Interviewer: Which surface of the target does this nanobody cover?

Designer: It lies across two loops and parts of the neighbouring strands of sex-regulated protein janus-B, from hard ticks (Ixodidae). The structures and binding effects are all computed, not measured, and may be mistaken.

Interviewer: The target sequence is: MSECSSLESIPEVKLDNGRFKYVLIKVHDKSDPDRTKLLVRGSASATYHADIYEREMSKIESNAELETECLGGGRIIHNPDCGEIKVFGYSQGYGQADHSKAVEILKRNFPEYTSITWSNEGY

The starting nanobody is: EVQLVESGGGLVQPGRSLTLSCAASGFTISGKYMGWYRQAPGKQRELVAAIGDGFIKYADSVKGRFTISRDNAKNSIYLQMNSLRPEDTALYYCAAGNEDTGSIYWGQGTQVTVSS

Co-folded model of the target and the binder:
Amino acid sequence: MSECSSLESIPEVKLDNGRFKYVLIKVHDKSDPDRTKLLVRGSASATYHADIYEREMSKIESNAELETECLGGGRIIHNPDCGEIKVFGYSQGYGQADHSKAVEILKRNFPEYTSITWSNEGY
Amino acid sequence: EVQLVESGGGLVQPGRSLTLSCAASGFTISGKYMGWYRQAPGKQRELVAAIGDGFIKYADSVKGRFTISRDNAKNSIYLQMNSLRPEDTALYYCAAGNEDTGSIYWGQGTQVTVSS
């Protein structure tokens, strides 16, 4: 097992290509309420949103100073050939994420992409 | 065919209460993502309250004033809206999750107008 990750070392984004479920995760430092990070995590192999969140929670919370919360989920369509990401939908178990926050994160992590959008109305 | 039919909207004075109802047909609502969204003119549709499998979630602007509930026997959800403010004026939509696509089914909406 690798050493525990620091808050700063945790990547903001992990995505697959194609269409898949995603969750928006808040990580915070238990000793410092101002030290937080939002993560976008998507996986084409996940059957449930919980599969994605619980895997990340287990890895991150191996550092006893960090705590996570799932802020909701949805789906992503990620087409890197066209430089496009679409964020939409909901999680049955976690509710609908604030997709606008996910898009803010994605835009700074994919600055060369031409279209990164979200919708609460579904695709 | 999935249908969501909202009712209970109307014109009310600030500080008063309304109850919205949404009757679902074509599927069973038990355990499923259901919610209330609203859209004011010129604004995007926003989540007001959601109920799912083991959770209830509210927009910050309505916490403590609005309550979502589910009646599985009537295949319906409700939104109890207390202490209404002019800012709550909007078209209110019932919503249901589509598990196959991950999209949302929408009702036609019911108008709530809060005006003195």

Numbering runs sequentially along each chain, with no antibody scheme. What meets what?

Designer: All three of the binder's CDR loops touch the target loop from Gly89 to Gln96. The binder's framework also reaches the target stretch from Trp118 to Glu121.

Interviewer: Call the best design so far the template. What does the mutation D100E do in CDR3?

Designer: Predicted binding is stronger, and Glu100 enters the template. The side chain lengthens and keeps its negative charge, but both versions only graze the target's Arg75, so the contacts don't explain the gain.

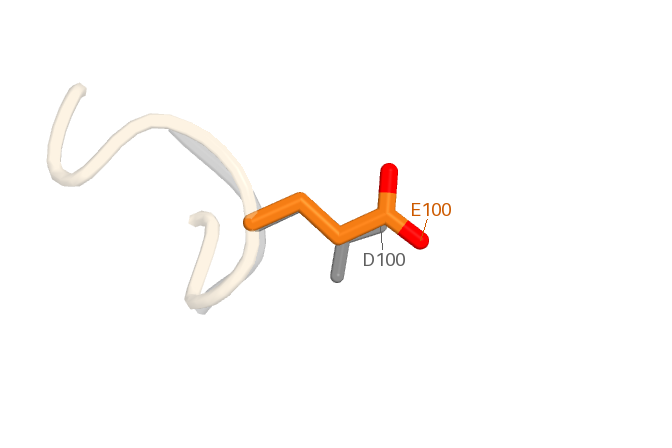
D100E is shown with the old side chain gray and the new one orange, with no target residue, otherwise blue, near enough to draw. The close-ups each come from a single predicted structure, whose polar contacts are dashed; the text counts only contacts that most of the models share.

Interviewer: What about F55W in CDR2 with G97D in CDR3?

Designer: Predicted binding is much weaker. The template's Phe55 rests against the target's Gly93, Tyr94 and Gly95, while its Gly97 brushes the target's Tyr90. With both enlarged, the binder has no reliable placement. Either mutation could be responsible, and neither is kept.

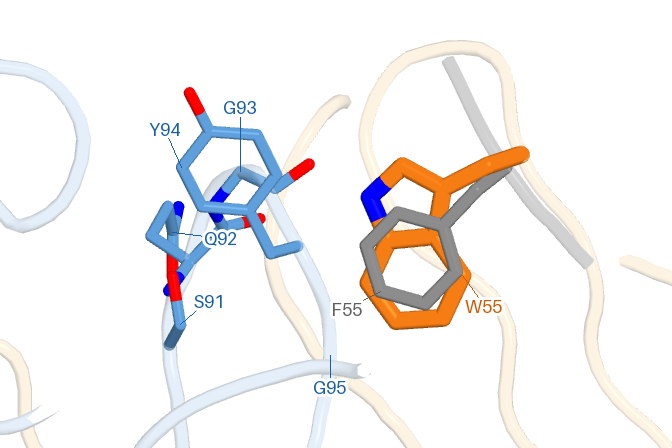
F55W is overlaid on the template's pose beside target residues Ser91 to Gly95.

Interviewer: And G97L with E99K, both in CDR3?

Designer: That pair makes predicted binding far weaker. The template's Glu99 hydrogen-bonds to the target's Arg75 and Tyr90 and lies against its Gln92. Reversing that residue's charge, or adding bulk at 97, may disrupt this arrangement, but the new contacts are too uncertain to tell.

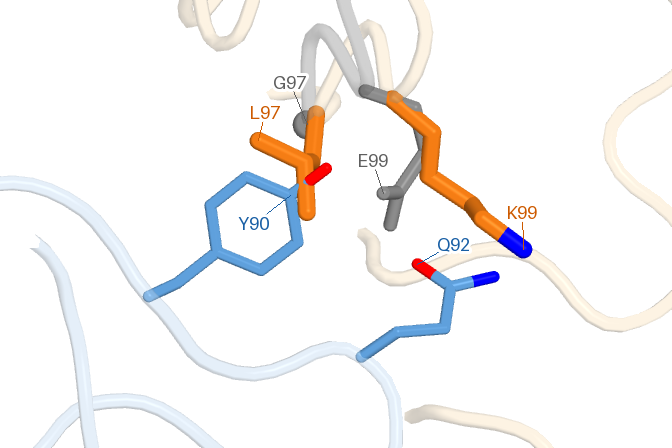
G97L and E99K are superimposed on the template's pose near the target's Tyr90 and Gln92.

Interviewer: How does I104R fare, further along CDR3?

Designer: Much weaker binding is predicted. The binder's Ile104 lightly touches the target's Tyr90, Asn120 and Glu121. Arginine might seem a partner for that glutamate, yet no dependable complex emerges. A long, charged side chain may be a poor substitute for a compact, nonpolar one here.

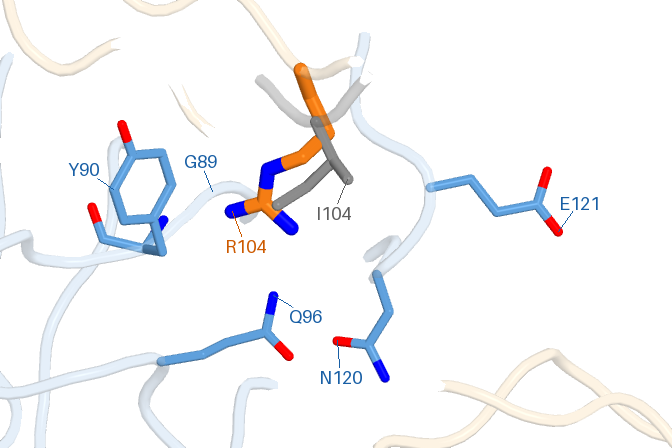
I104R is laid onto the template's pose among target residues including Tyr90, Asn120 and Glu121.

Interviewer: What happens with F55H?

Designer: Predicted binding becomes far weaker, so Phe55 stays. Its ring covers the target's Gly93 to Gly95, where glycines leave the backbone accessible to a flat side chain. Histidine is smaller and more polar and may cover that patch poorly, though its own position is uncertain.

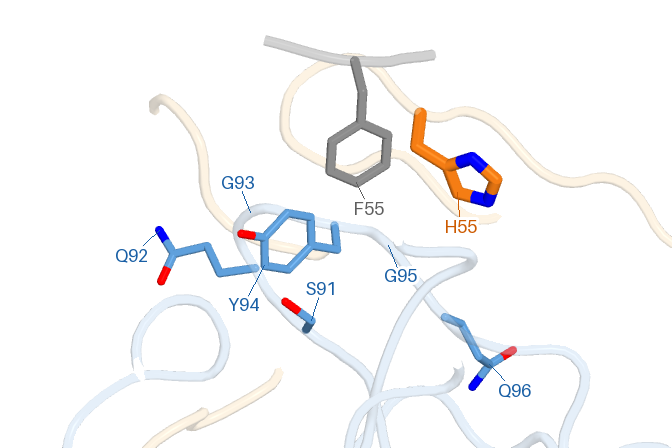
F55H appears with target residues Ser91 to Gln96.

Interviewer: And F55Y together with E100Q?

Designer: This design has stronger predicted binding, and both mutations join the template. Tyr55 keeps the ring's packing, extends it to the target's Gln92, and adds hydrogen bonds to the target backbone at Ser91, Gln92 and Gly95. The binder's Gln100 still only skims the target's Arg75, and its Trp106 loses a hydrogen bond to the target's Glu121 backbone. Tyrosine's hydroxyl plausibly suits the exposed backbone, but removing the charge at 100 may also matter.

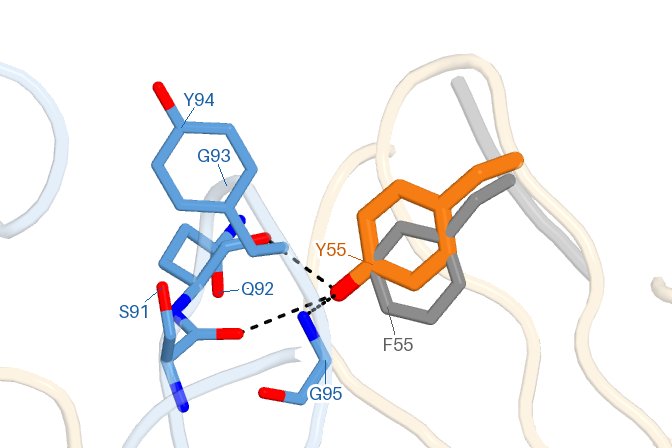
F55Y is shown against target residues Ser91 to Gly95.

Interviewer: From there, what do Y55W and T101P do?

Designer: They leave predicted binding much weaker. In the template, Tyr55 bonds to the target loop, and the backbone of Thr101 in CDR3 bonds to the target's Arg19 and Arg75. Tryptophan lacks the hydroxyl, and proline restricts the backbone. The design cannot be placed with confidence, and the two effects can't be separated.

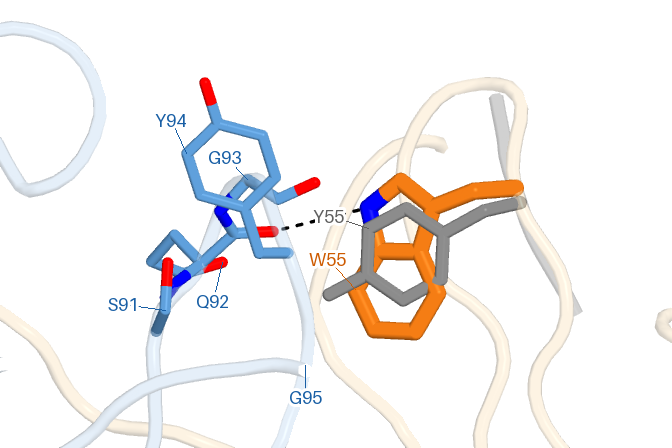
Y55W is drawn beside target residues Ser91 to Gly95.

Interviewer: What about G102N in CDR3?

Designer: Predicted binding is far weaker. The binder's Gly102 just reaches the target's Arg75, Gly89 and Tyr90. Asparagine settles against that arginine, and the binder's Arg45 gains a salt bridge to the target's Glu121. However, the binder's Glu99 loses its backbone hydrogen bond to Tyr90. A side chain here seems to shift CDR3 at a cost the added contacts don't repay.

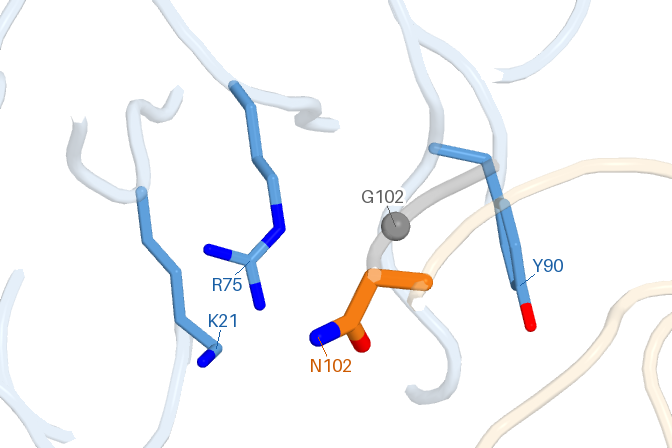
G102N appears with the target's Lys21, Arg75 and Tyr90.

Interviewer: In CDR1, how does Y33S do?

Designer: It gives much weaker predicted binding. The binder's Tyr33 lies against the target's Tyr90 and Gly95 and makes a backbone hydrogen bond to its Gln92. Serine retains a hydroxyl but yields no trustworthy arrangement, which suggests the ring's packing matters.

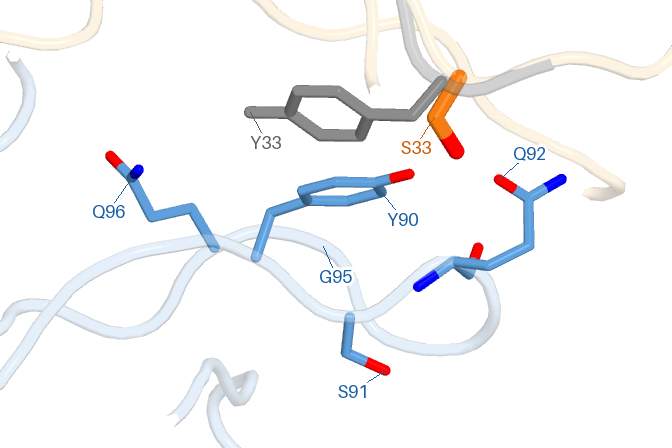
Y33S is overlaid on the template's pose near target residues including Tyr90, Gln92 and Gly95.

Interviewer: And T101D?

Designer: Predicted binding is essentially unchanged, and the template keeps Thr101. Aspartate retains the backbone hydrogen bond to the target's Arg75 but loses the one to its Arg19. The new negative charge forms no salt bridge with either, which may be why it brings no benefit.

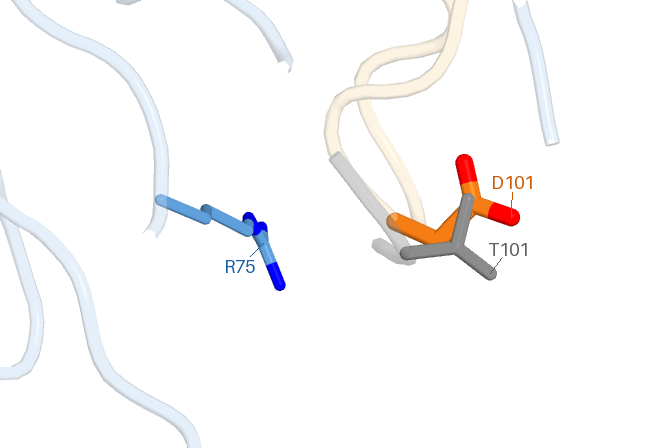
T101D is shown beside the target's Arg75.

Interviewer: What does G97Y do alone?

Designer: Binding is predicted to be far weaker. The binder's Gly97 sits at the edge of the target's Tyr90, and with tyrosine there the complex is poorly defined. Together with the aspartate and leucine designs, this suggests that the site lacks room or that CDR3 needs glycine's flexibility.

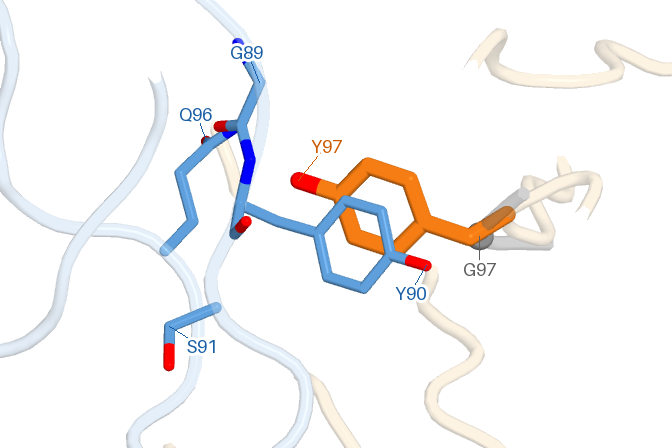
G97Y is laid onto the template's pose with the target's Gly89, Tyr90, Ser91 and Gln96.

Interviewer: How about K57Y in CDR2?

Designer: The prediction is much weaker binding. The binder's Lys57 hydrogen-bonds to the target backbone at Leu71 and Gln96, while the tyrosine design finds no convincing fit. A flexible chain ending in an amine can probably reach backbone oxygens that a rigid ring cannot.

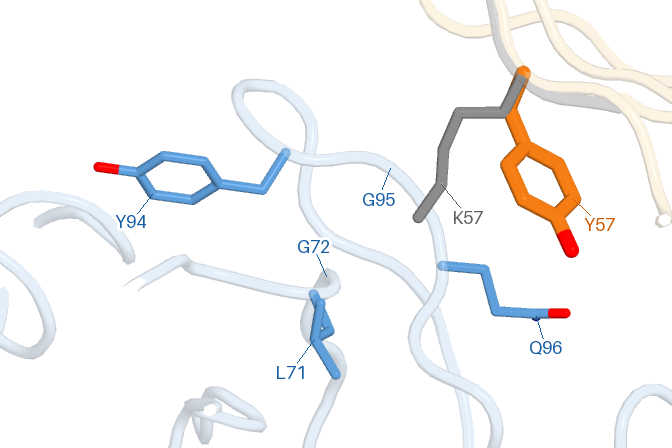
K57Y is superimposed on the template's pose near target residues including Leu71 and Gln96.

Interviewer: And I104L?

Designer: Predicted binding is much stronger, and Leu104 is carried forward. Isoleucine only brushes the target's Tyr90, Gln96 and Asn120, whereas leucine nestles against Tyr90. The binder's Glu99 also gains packing and a hydrogen bond with that tyrosine. Leucine is the same size but branches further from the backbone, so shape is the likely reason.

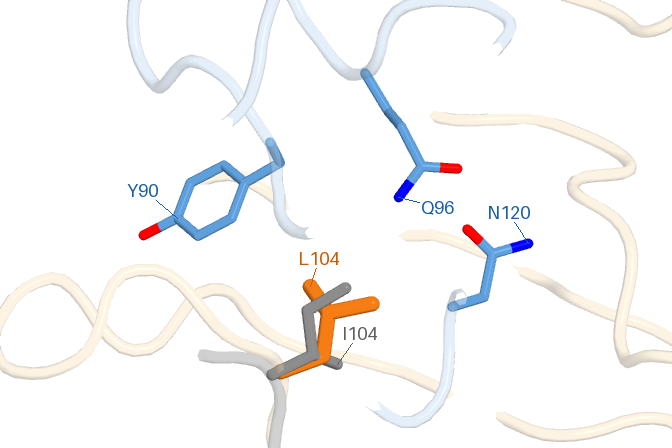
I104L appears with the target's Tyr90, Gln96 and Asn120.

Interviewer: What does G97Y do on this template?

Designer: Once again, predicted binding is far weaker. The binder's Gly97 has the same glancing contact with the target's Tyr90, and replacing it leaves no reliable placement. Leu104 apparently does not relieve the need for glycine.

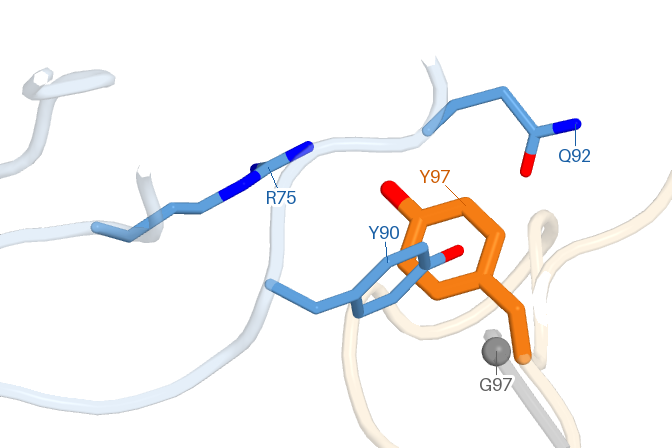
G97Y is overlaid on the template's pose beside the target's Arg75, Tyr90 and Gln92.

Interviewer: What about Y55W with K57R?

Designer: Predicted binding is weaker, and neither is adopted. Trp55 still covers the target's Gly93 to Gly95, but no longer packs against Gln92, and bonds to the backbone of Gln92 and Gly93 in place of Ser91, Gln92 and Gly95. Arg57 bonds to the target's Tyr94 backbone, giving up Leu71 and Gln96. These larger relatives can be accommodated, but as a pair they seem to match the backbone less well.

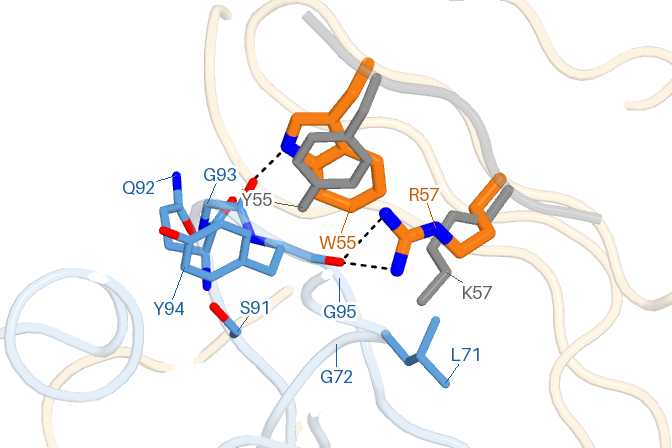
Y55W and K57R are shown with the target's Leu71, Gly72 and Ser91 to Gly95.

Interviewer: And T101R with G102D?

Designer: Weaker binding is predicted, so the template stands. Asp102 forms salt bridges with the target's Arg19 and Arg75, which glycine cannot. But Arg101 loses threonine's backbone bond to Arg19, and the binder's Glu99 loses its hydrogen bonds and packing with the target's Tyr90. As with G102N, contact with Arg75 seems to come at Tyr90's expense, although T101R may share the blame.

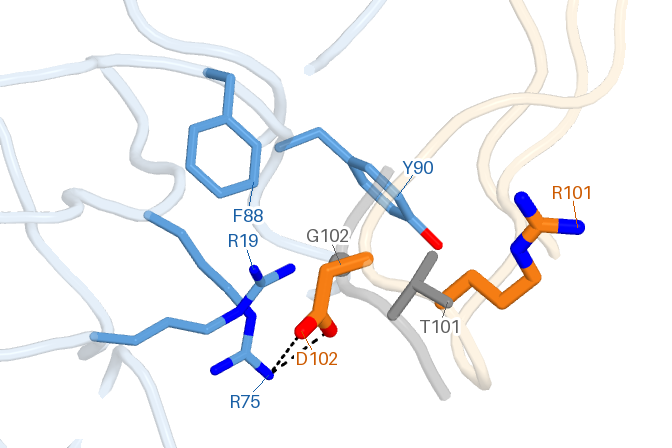
T101R and G102D appear with the target's Arg19, Arg75, Phe88 and Tyr90.

Interviewer: How does Y33Q fare?

Designer: Predicted binding turns much weaker. Glutamine is longer than serine, but it too lacks the ring that the binder's Tyr33 sets against the target's Tyr90 and Gly95, and its contacts remain unresolved. A polar group alone appears insufficient.

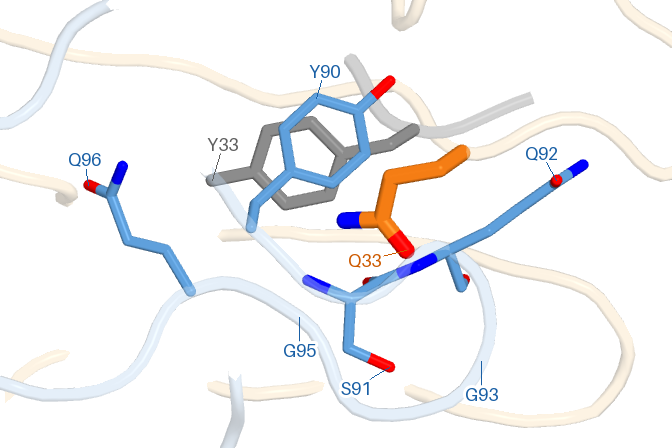
Y33Q is drawn near target residues including Tyr90, Gln92 and Gly95.

Interviewer: Which design is best overall?

Designer: The one with F55Y, D100Q and I104L relative to the start, position 100 having passed through glutamate. Its predicted binding is much stronger than the starting design's, and its interface is modelled with confidence.

Its sequence is: EVQLVESGGGLVQPGRSLTLSCAASGFTISGKYMGWYRQAPGKQRELVAAIGDGYIKYADSVKGRFTISRDNAKNSIYLQMNSLRPEDTALYYCAAGNEQTGSLYWGQGTQVTVSS

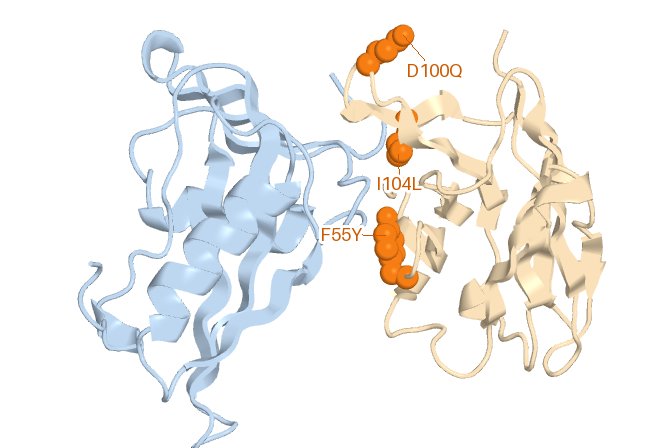
The whole final complex shows the target in pale blue and the binder in pale orange, with side chains that differ from the start as orange spheres.

Interviewer: So what does this target want from a binder?

Designer: The predictions favor a close fit around its loop from Tyr90 to Gln96. The binder's Tyr33, Glu99 and Leu104 gather around Tyr90, supplying an aromatic ring, hydrogen bonds and a suitably branched nonpolar side chain. The target's exposed backbone suits tyrosine at binder position 55 and lysine at 57. The binder's Tyr37, Gln44, Arg45 and Trp106 add framework contacts, though no mutation tests them.

Binder position 100 accepts glutamate or glutamine, and 101 tolerates aspartate. The predictions favor keeping glycine at 97 and 102, and avoiding smaller polar residues at 33 and 55, tyrosine at 57 and arginine at 104. They also argue against gaining a salt bridge at the cost of contact with the target's Tyr90.